The target was a bacterial DUF6881 domain-containing protein, possibly just one domain of it: MSQARSYLRVEWVHDFATEPVMLYSELDDEMWELRKVEVFRNGTAGCADQNGRTGDTKLSKEPLPSIEEIGADPQFKPVEIGADEFEKIWTQYAS

The starting binder was an antibody Fv: VH: QVQLKESGPGLVAPSQSLSITCTVSGFHLMLSPISWIRQPPGKGLEWLGVIWSSGSTFYNSAFLSRLSISKDNSKSQVFLKMNSLQTDDTAIYYCVRLTKGNLGVWGAGTTVTVSS VL: DVLMTQTPLSLPVSLGDQASISCRSSQSLLNSQGNNLLEWYLQKPGQSPQLLIYKASNRASGVPDRFSGSGSGTDFTLKINRVEAEDLGLYYCFQTLSLPMTFGGGTKLEIK

Folding the sequences together gives this model.
């Protein structure tokens, strides 16, 4: 039973054209993804929530690791963000 | 630190299926794409496919849909399955972690021989 | 599929020689950011391949500066300034711009 939500932005440093470069997650208090936005190098995005998705974007089937664990891998640059920042990105790409 | 270890059947009869498990440590499998690559005896490297961090896959069509790649992030395991083996599927099979778009860390490989 | 053609297939050398290996791709490997997504790998006898060069010209960590990569678009070269015994083995070029990712056919660097 989730009590609170947190929001994460992860920059993924790589050279692939087909994989996201910025990932936004809305998470419950057990770190399960509730909503997700993947932004690709060409500026397109995929979105997912419990009811549907665009493109190939999918919610994680497992809880995410902690921000510390994600950031331990230098190809990822995680930052905790506020709900307002997430909602702007969600509205921009999911509507 | 970062390690990948392949474990496979060794010897397989023709027409049977191959299953290889790649066990990883030192990184979260949820965060890193994994490629499978093979090398037939005395021949070059062949890229088989990738499983992305998301779990999405792309397979080299040269294998005519015989490939399946899956993973279990909680067990730190990636699985390669190949159906309808022939003798020319004899090779060393590698799992490889993609790091910043390159084949950064390779397993030691596991030899699979397809023979009657 | 992007076809990767390596030459020569076998390159016999004496220790201390300069060696040069060519890789040609069937289409440009230059991405929208101006990077050539071409890599070079060395497979020493009995070992897994290891990364030498990424983005055509950048040496991976721990790779001696006698290794250099050059080229752009479709034509790439790996040079070894003074070949040492530990440099012997199989060299592969590899592209990651398009799926499927593809290797060159390999070049065996060996003693005359």

The site consisted mostly of loops, offering aromatic surface at Trp12, Phe16 and Phe76, acids at Asp15, Glu19 and Asp73, and a stretch running from Glu62 into a helix at Glu69. Numbering is sequential along each chain; binder residues are marked VH or VL, and unmarked residues are the target's. All structures and outcomes here were predicted by computer, and none was tested experimentally.

The first variant combined VH His28 to Phe and Ile34 to Val in CDR-H1 with VH Thr99 to Ile and Lys100 to Ser in CDR-H3. The histidine had touched Pro65 and hydrogen-bonded to Glu69, the isoleucine made no steady contact, the threonine grazed Gln75, and the lysine lay against Gln75 with a backbone hydrogen bond. Predicted binding was far stronger, and this became the best design so far. VH Phe28 packed against Pro65 and Glu69, VH Ser100 kept the backbone bond, and VH Pro33 gained Phe16. Better nonpolar packing may have helped, though no single mutation could be credited.

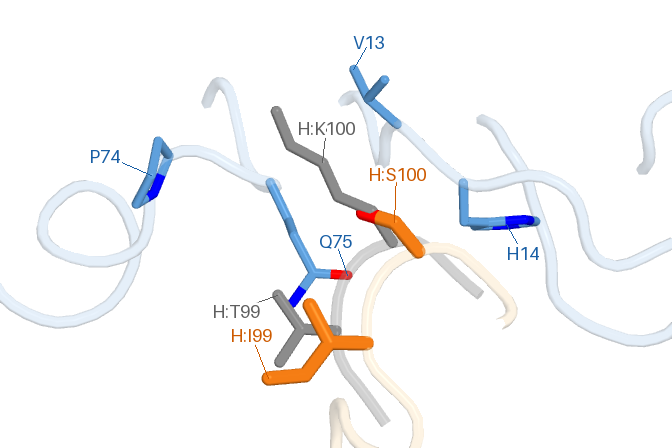
VH Lys100 to Ser and Thr99 to Ile near Pro74 and Gln75, with old side chains gray, new ones orange and target residues blue. In every panel, a dashed line is a polar contact in that particular model; a bond that most other predictions lack is treated as absent in the text.

Next came VH Phe28 to Leu, Ser32 to Tyr, Ser54 to Asn (CDR-H2) and Ile99 to Leu. The phenylalanine had covered Pro65 and Glu69; the others brushed Trp12, Asp56 and Lys58, and Gln75, respectively. The modeled complex showed impaired binding. VH Tyr32 hydrogen-bonded to Asp73, but VH Arg97 lost its salt bridge there and VH Leu28 missed Glu69, probably a poor trade.

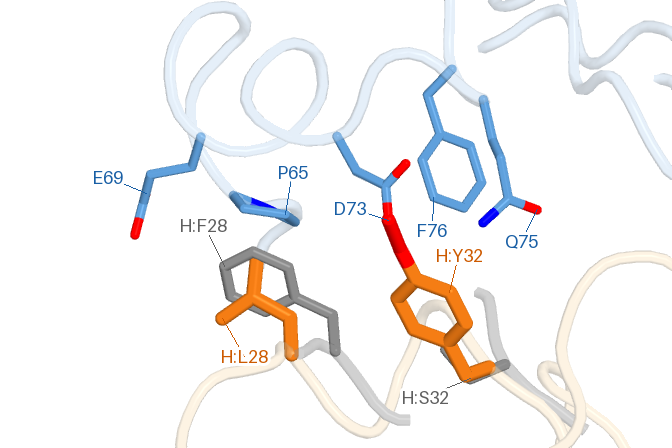
VH Phe28 to Leu and Ser32 to Tyr, with Pro65, Glu69 and Asp73.

VH Met30 to Arg, VH Leu31 to Arg and VL Asn35 to Lys added positive charge. The methionine had rested on Glu62, Leu64 and Pro65, the leucine on Ile70 and Phe76, and the asparagine lightly on Asp15. In the model, this greatly weakened binding. Salt bridges formed to Glu38 and Asp15, but both arginines approached Lys36, suggesting that repulsion and the lost methionine packing outweighed them.

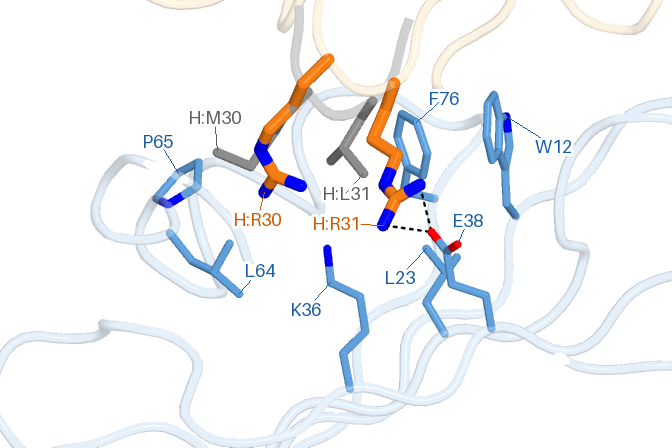
VH Leu31 to Arg and Met30 to Arg, with Lys36, Glu38 and Leu64.

VH Phe28 to Lys, Ser32 to Leu and Arg97 to Asn altered the ring on Pro65, a slight Trp12 contact and the Asp73 salt bridge. The prediction placed this far below the best design so far. No reliable pose emerged, so blaming the lost ring or charge pair remained conjecture.

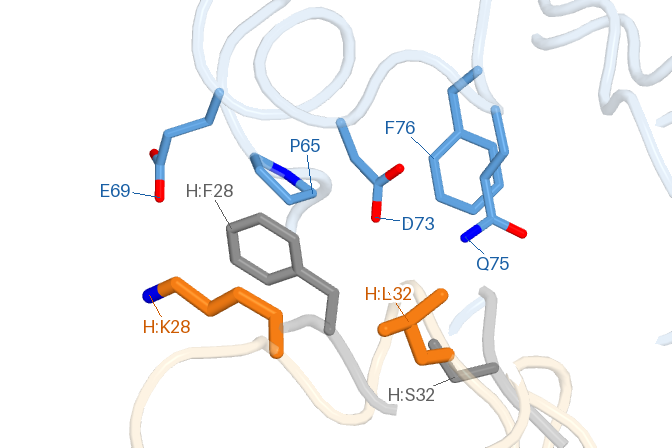
VH Phe28 to Lys and Ser32 to Leu, with Pro65, Glu69 and Phe76.

VH Met30 to Arg, VH Leu31 to Phe and VL Gln33 to Asn changed residues lying on the Leu64 stretch, Ile70 and Phe76, and Arg41, respectively. The computed effect was unfavorable. VH Arg30 hydrogen-bonded to Ser60, VH Phe31 held only Phe76, and the shorter VL Asn33 scarcely reached Arg41. New hydrogen bonds to Asp15 apparently could not repay the lost packing.

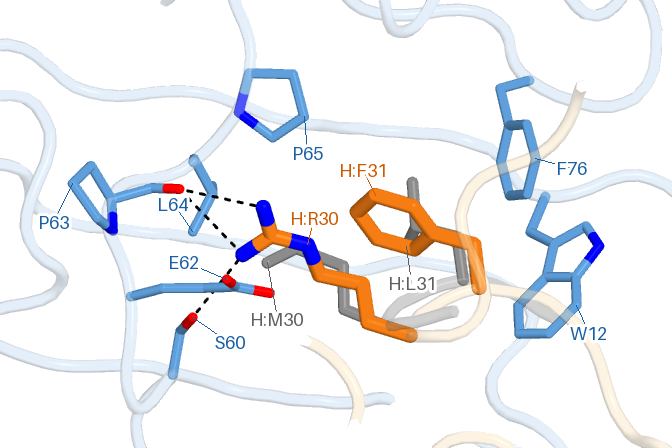
VH Met30 to Arg and Leu31 to Phe, with Ser60, Leu64 and Phe76.

Another variant carried VH Leu31 to Val, Ser32 to Lys and Ile99 to Ala, plus VL Leu37 to Trp in CDR-L1. The first had packed on Ile70 and Phe76, while the others skimmed Trp12, Gln75 and Asp15. Much weaker binding was predicted. The model could not place the antibody confidently, leaving the cause open.

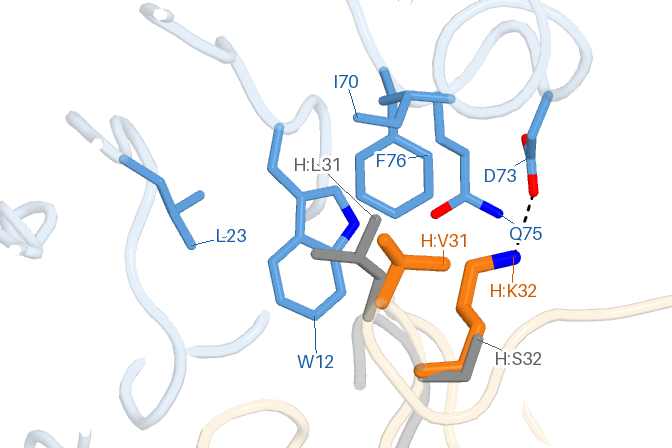
VH Leu31 to Val and Ser32 to Lys, with Trp12, Ile70 and Phe76.

VH Pro33 to Gly, Ile99 to Thr and Ser100 to Gly came with VL Leu37 to Ser. The proline had sat on Trp12 and Phe16, the next two at Gln75, and the leucine beside Asp15. Modeled binding was severely impaired, without a dependable pose. Glycines may have loosened the loops while removing surface.

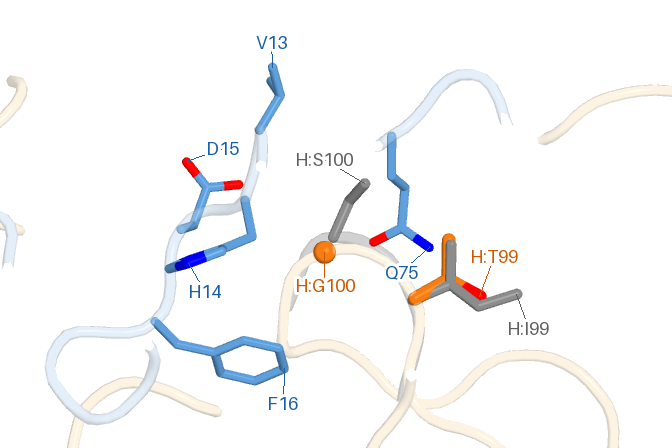
VH Ser100 to Gly and Ile99 to Thr, laid onto the earlier design's pose near Phe16 and Gln75.

VH Leu98 to Asp alone changed a CDR-H3 residue packed on Phe16. It appeared in the model to harm binding greatly. The aspartate hardly met the ring, and a carboxylate, costly to strip of water, presumably suited this nonpolar spot badly.

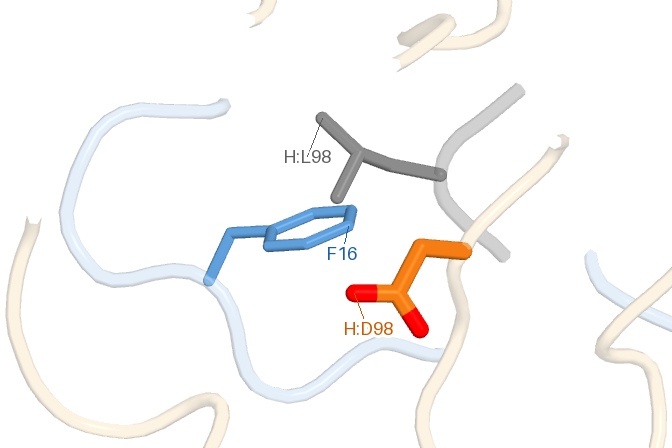
VH Leu98 to Asp beside Phe16.

VH Ser53 to Thr changed a CDR-H2 residue that touched Trp12 and hydrogen-bonded to Glu19 through both side chain and backbone. The prediction ranked it higher, making it the best design so far. Threonine kept those interactions and added packing on Glu19, although VH Leu31 lost Ile70. Its methyl group probably filled space without sacrificing the hydroxyl.

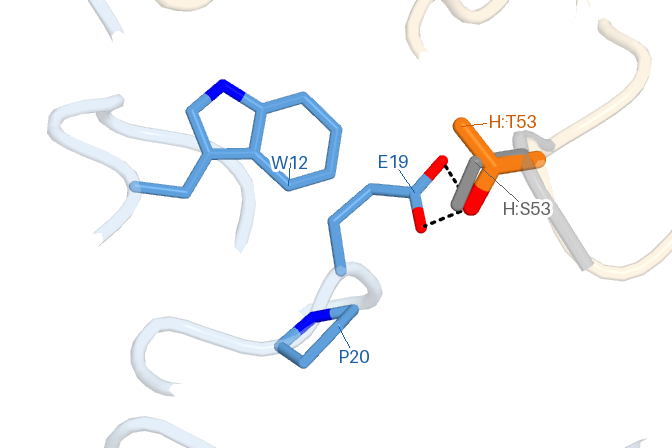
VH Ser53 to Thr, with Trp12, Glu19 and Pro20.

VH Trp52 to Phe, Thr53 to Ser, Ile99 to Tyr and Ser100 to Tyr followed. The tryptophan had spanned Phe16, Thr18 and Glu19, the threonine held Trp12 and Glu19, and the last two met Gln75. The computed effect was strongly unfavorable. VH Tyr100 gained Val13 and Pro74, but VH Phe52 kept only Glu19 and VH Ser53 lost its hydrogen bonds, so the weakened CDR-H2 grip likely dominated.

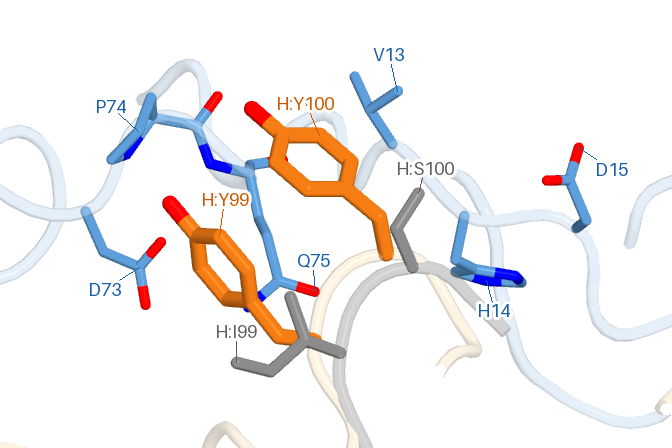
VH Ser100 to Tyr and Ile99 to Tyr, with Val13, Pro74 and Gln75.

VH Leu31 to Ile, Ser56 to Tyr and Asn102 to Arg were joined by VL Leu37 to Met. The leucines had packed on Phe76 and Asp15, the serine hydrogen-bonded to Asp56, and the asparagine had no steady partner. Binding was expected to be far weaker. With the pose uncertain, contacts offered no explanation.

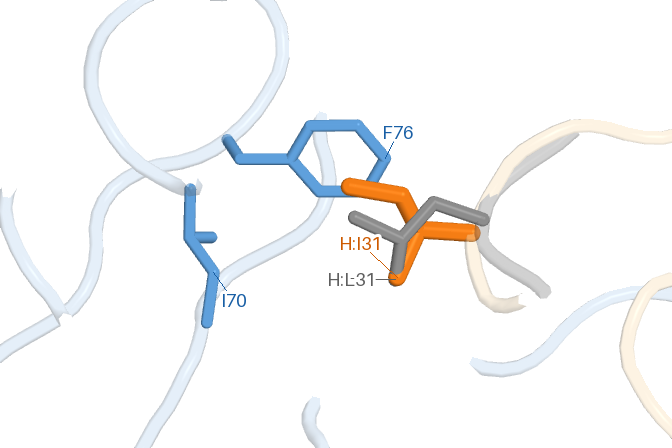
VH Leu31 to Ile, with Ile70 and Phe76.

VH Leu98 to Ile, VL Asn31 to Asp and VL Lys55 to Asn altered the Phe16 contact, a light touch on Asp15 and the CDR-L2 salt bridge to Asp15. Predicted binding fell sharply, and no trustworthy pose was found. Removing a positive charge and adding a negative one near Asp15 was a plausible cause.

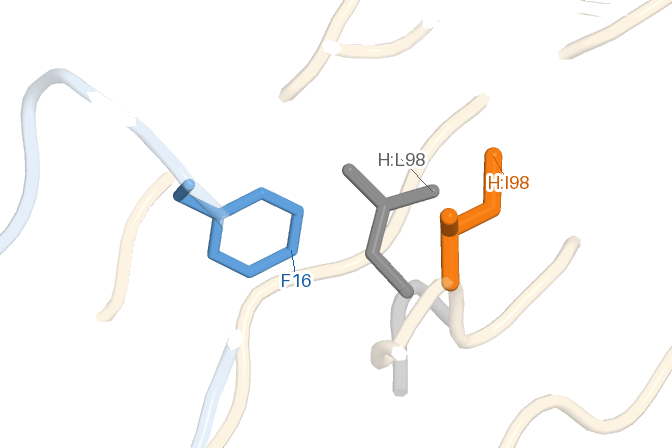
VH Leu98 to Ile beside Phe16.

VH Thr53 to Asn, Ser54 to Arg and Ser100 to Thr came with VL Leu37 to Gly. These residues had held Trp12 and Glu19, grazed Asp56 and Lys58, bonded to Gln75, and packed on Asp15, respectively. The model indicated impaired binding. VH Arg54 formed salt bridges with Glu19 and Glu38, which apparently did not offset losing the original hydrogen bonds to Glu19 and Gln75 and the packing on Asp15.

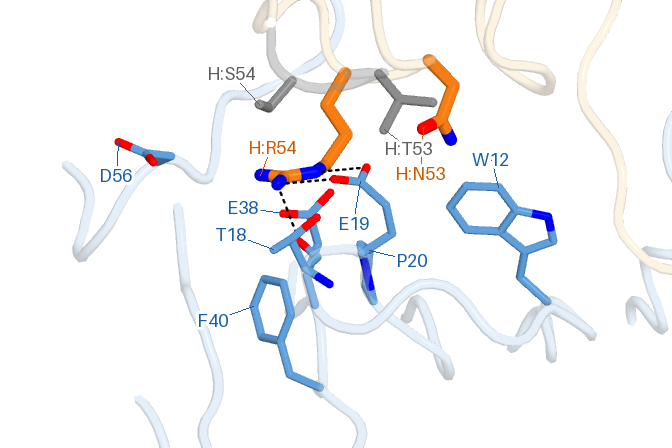
VH Ser54 to Arg and Thr53 to Asn, with Trp12, Glu19 and Glu38.

VH Ser54 to Gly, VH Ser100 to Phe and VL Leu97 to Asp changed a faint contact with Asp56 and Lys58, the backbone partner of Gln75, and a CDR-L3 residue without steady contact. The prediction placed this above the best design so far, which it replaced. VH Phe100 packed on Val13, Pro74 and Gln75, kept the backbone bond and added another with Asp15. That made it the likeliest contributor, though it was never tried alone.

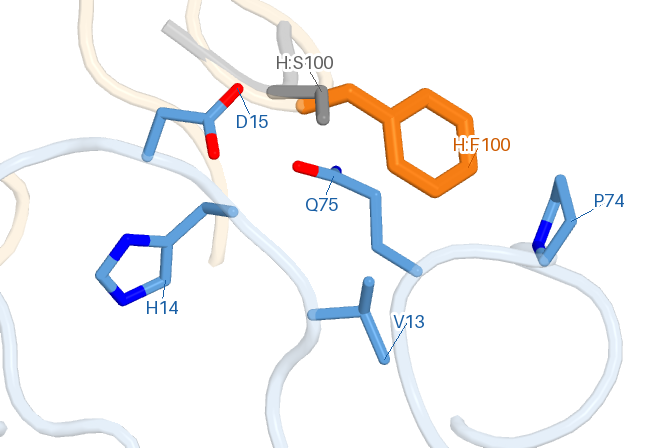
VH Ser100 to Phe, with Val13, Asp15, Pro74 and Gln75.

VL Leu37 to Phe enlarged a side chain resting on Asp15. The computed effect was highly unfavorable. The ring still met Asp15, but VL Gln33 lost its hydrogen bond and packing with Arg41, suggesting that the bulk displaced CDR-L1.

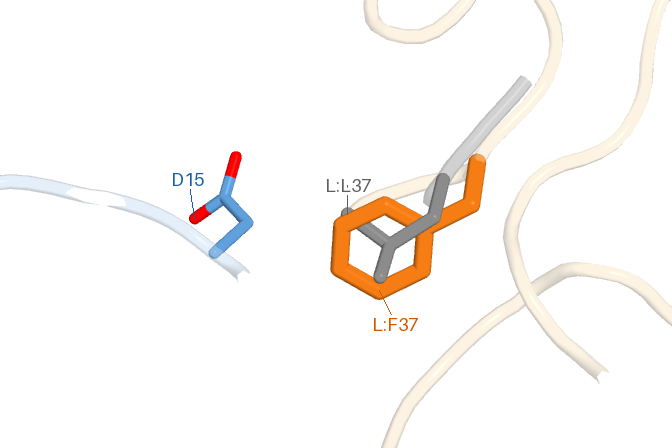
VL Leu37 to Phe beside Asp15.

VL Leu37 to Tyr put a hydroxyl-bearing ring at the same Asp15 contact. Predicted binding was far weaker. The Arg41 interactions vanished again, pointing to ring size as the shared problem.

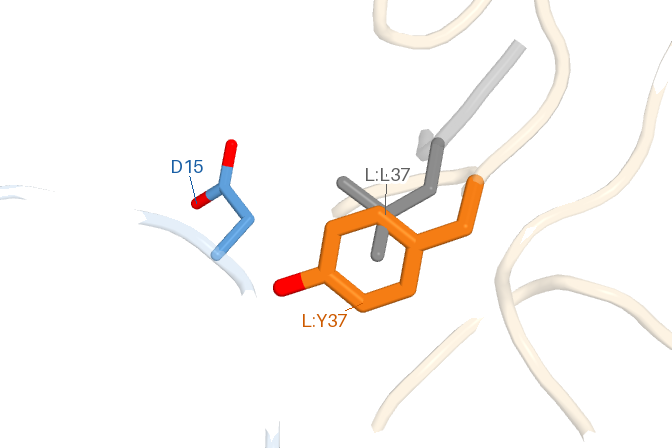
VL Leu37 to Tyr beside Asp15.

The best design overall carried VH Phe28, Val34, Thr53, Gly54, Ile99 and Phe100 with VL Asp97, and was predicted to bind far better than the start, through a confidently modeled interface: VH: QVQLKESGPGLVAPSQSLSITCTVSGFFLMLSPVSWIRQPPGKGLEWLGVIWTGGSTFYNSAFLSRLSISKDNSKSQVFLKMNSLQTDDTAIYYCVRLIFGNLGVWGAGTTVTVSS VL: DVLMTQTPLSLPVSLGDQASISCRSSQSLLNSQGNNLLEWYLQKPGQSPQLLIYKASNRASGVPDRFSGSGSGTDFTLKINRVEAEDLGLYYCFQTDSLPMTFGGGTKLEIK

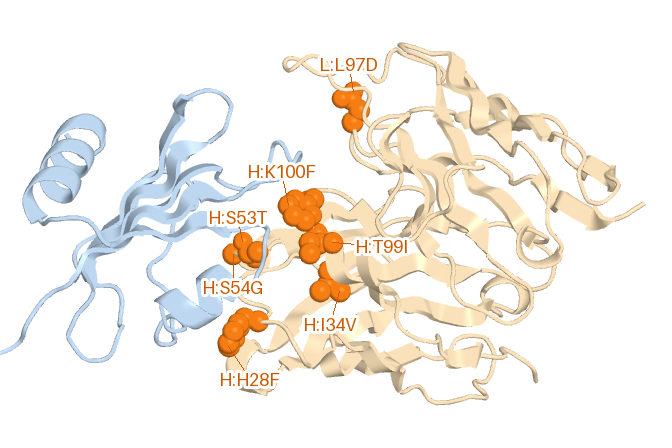
The final complex, with the target pale blue, the binder pale orange and side chains differing from the start as orange spheres.

The predictions favored nonpolar packing secured by a few polar anchors. In VH, that meant Phe28 and Met30 over the target's Pro65, Leu31 on its Phe76, Pro33 and Trp52 on its Trp12–Glu19 stretch, Leu98 on its Phe16, and Phe100 across its Val13, Pro74 and Gln75. The anchors were a small hydroxyl-bearing side chain at VH 53 for Glu19, positive charges at VH 97 and VL 55 for Asp73 and Asp15, and VL Gln33 for Arg41.

Single mutations gave the clearest guidance: prefer threonine to serine at VH 53, avoid aspartate at VH 98, and keep leucine rather than a ring at VL 37. Combined variants argued more tentatively against arginines near Lys36, and against trading established packing for new salt bridges, however acidic the site looked.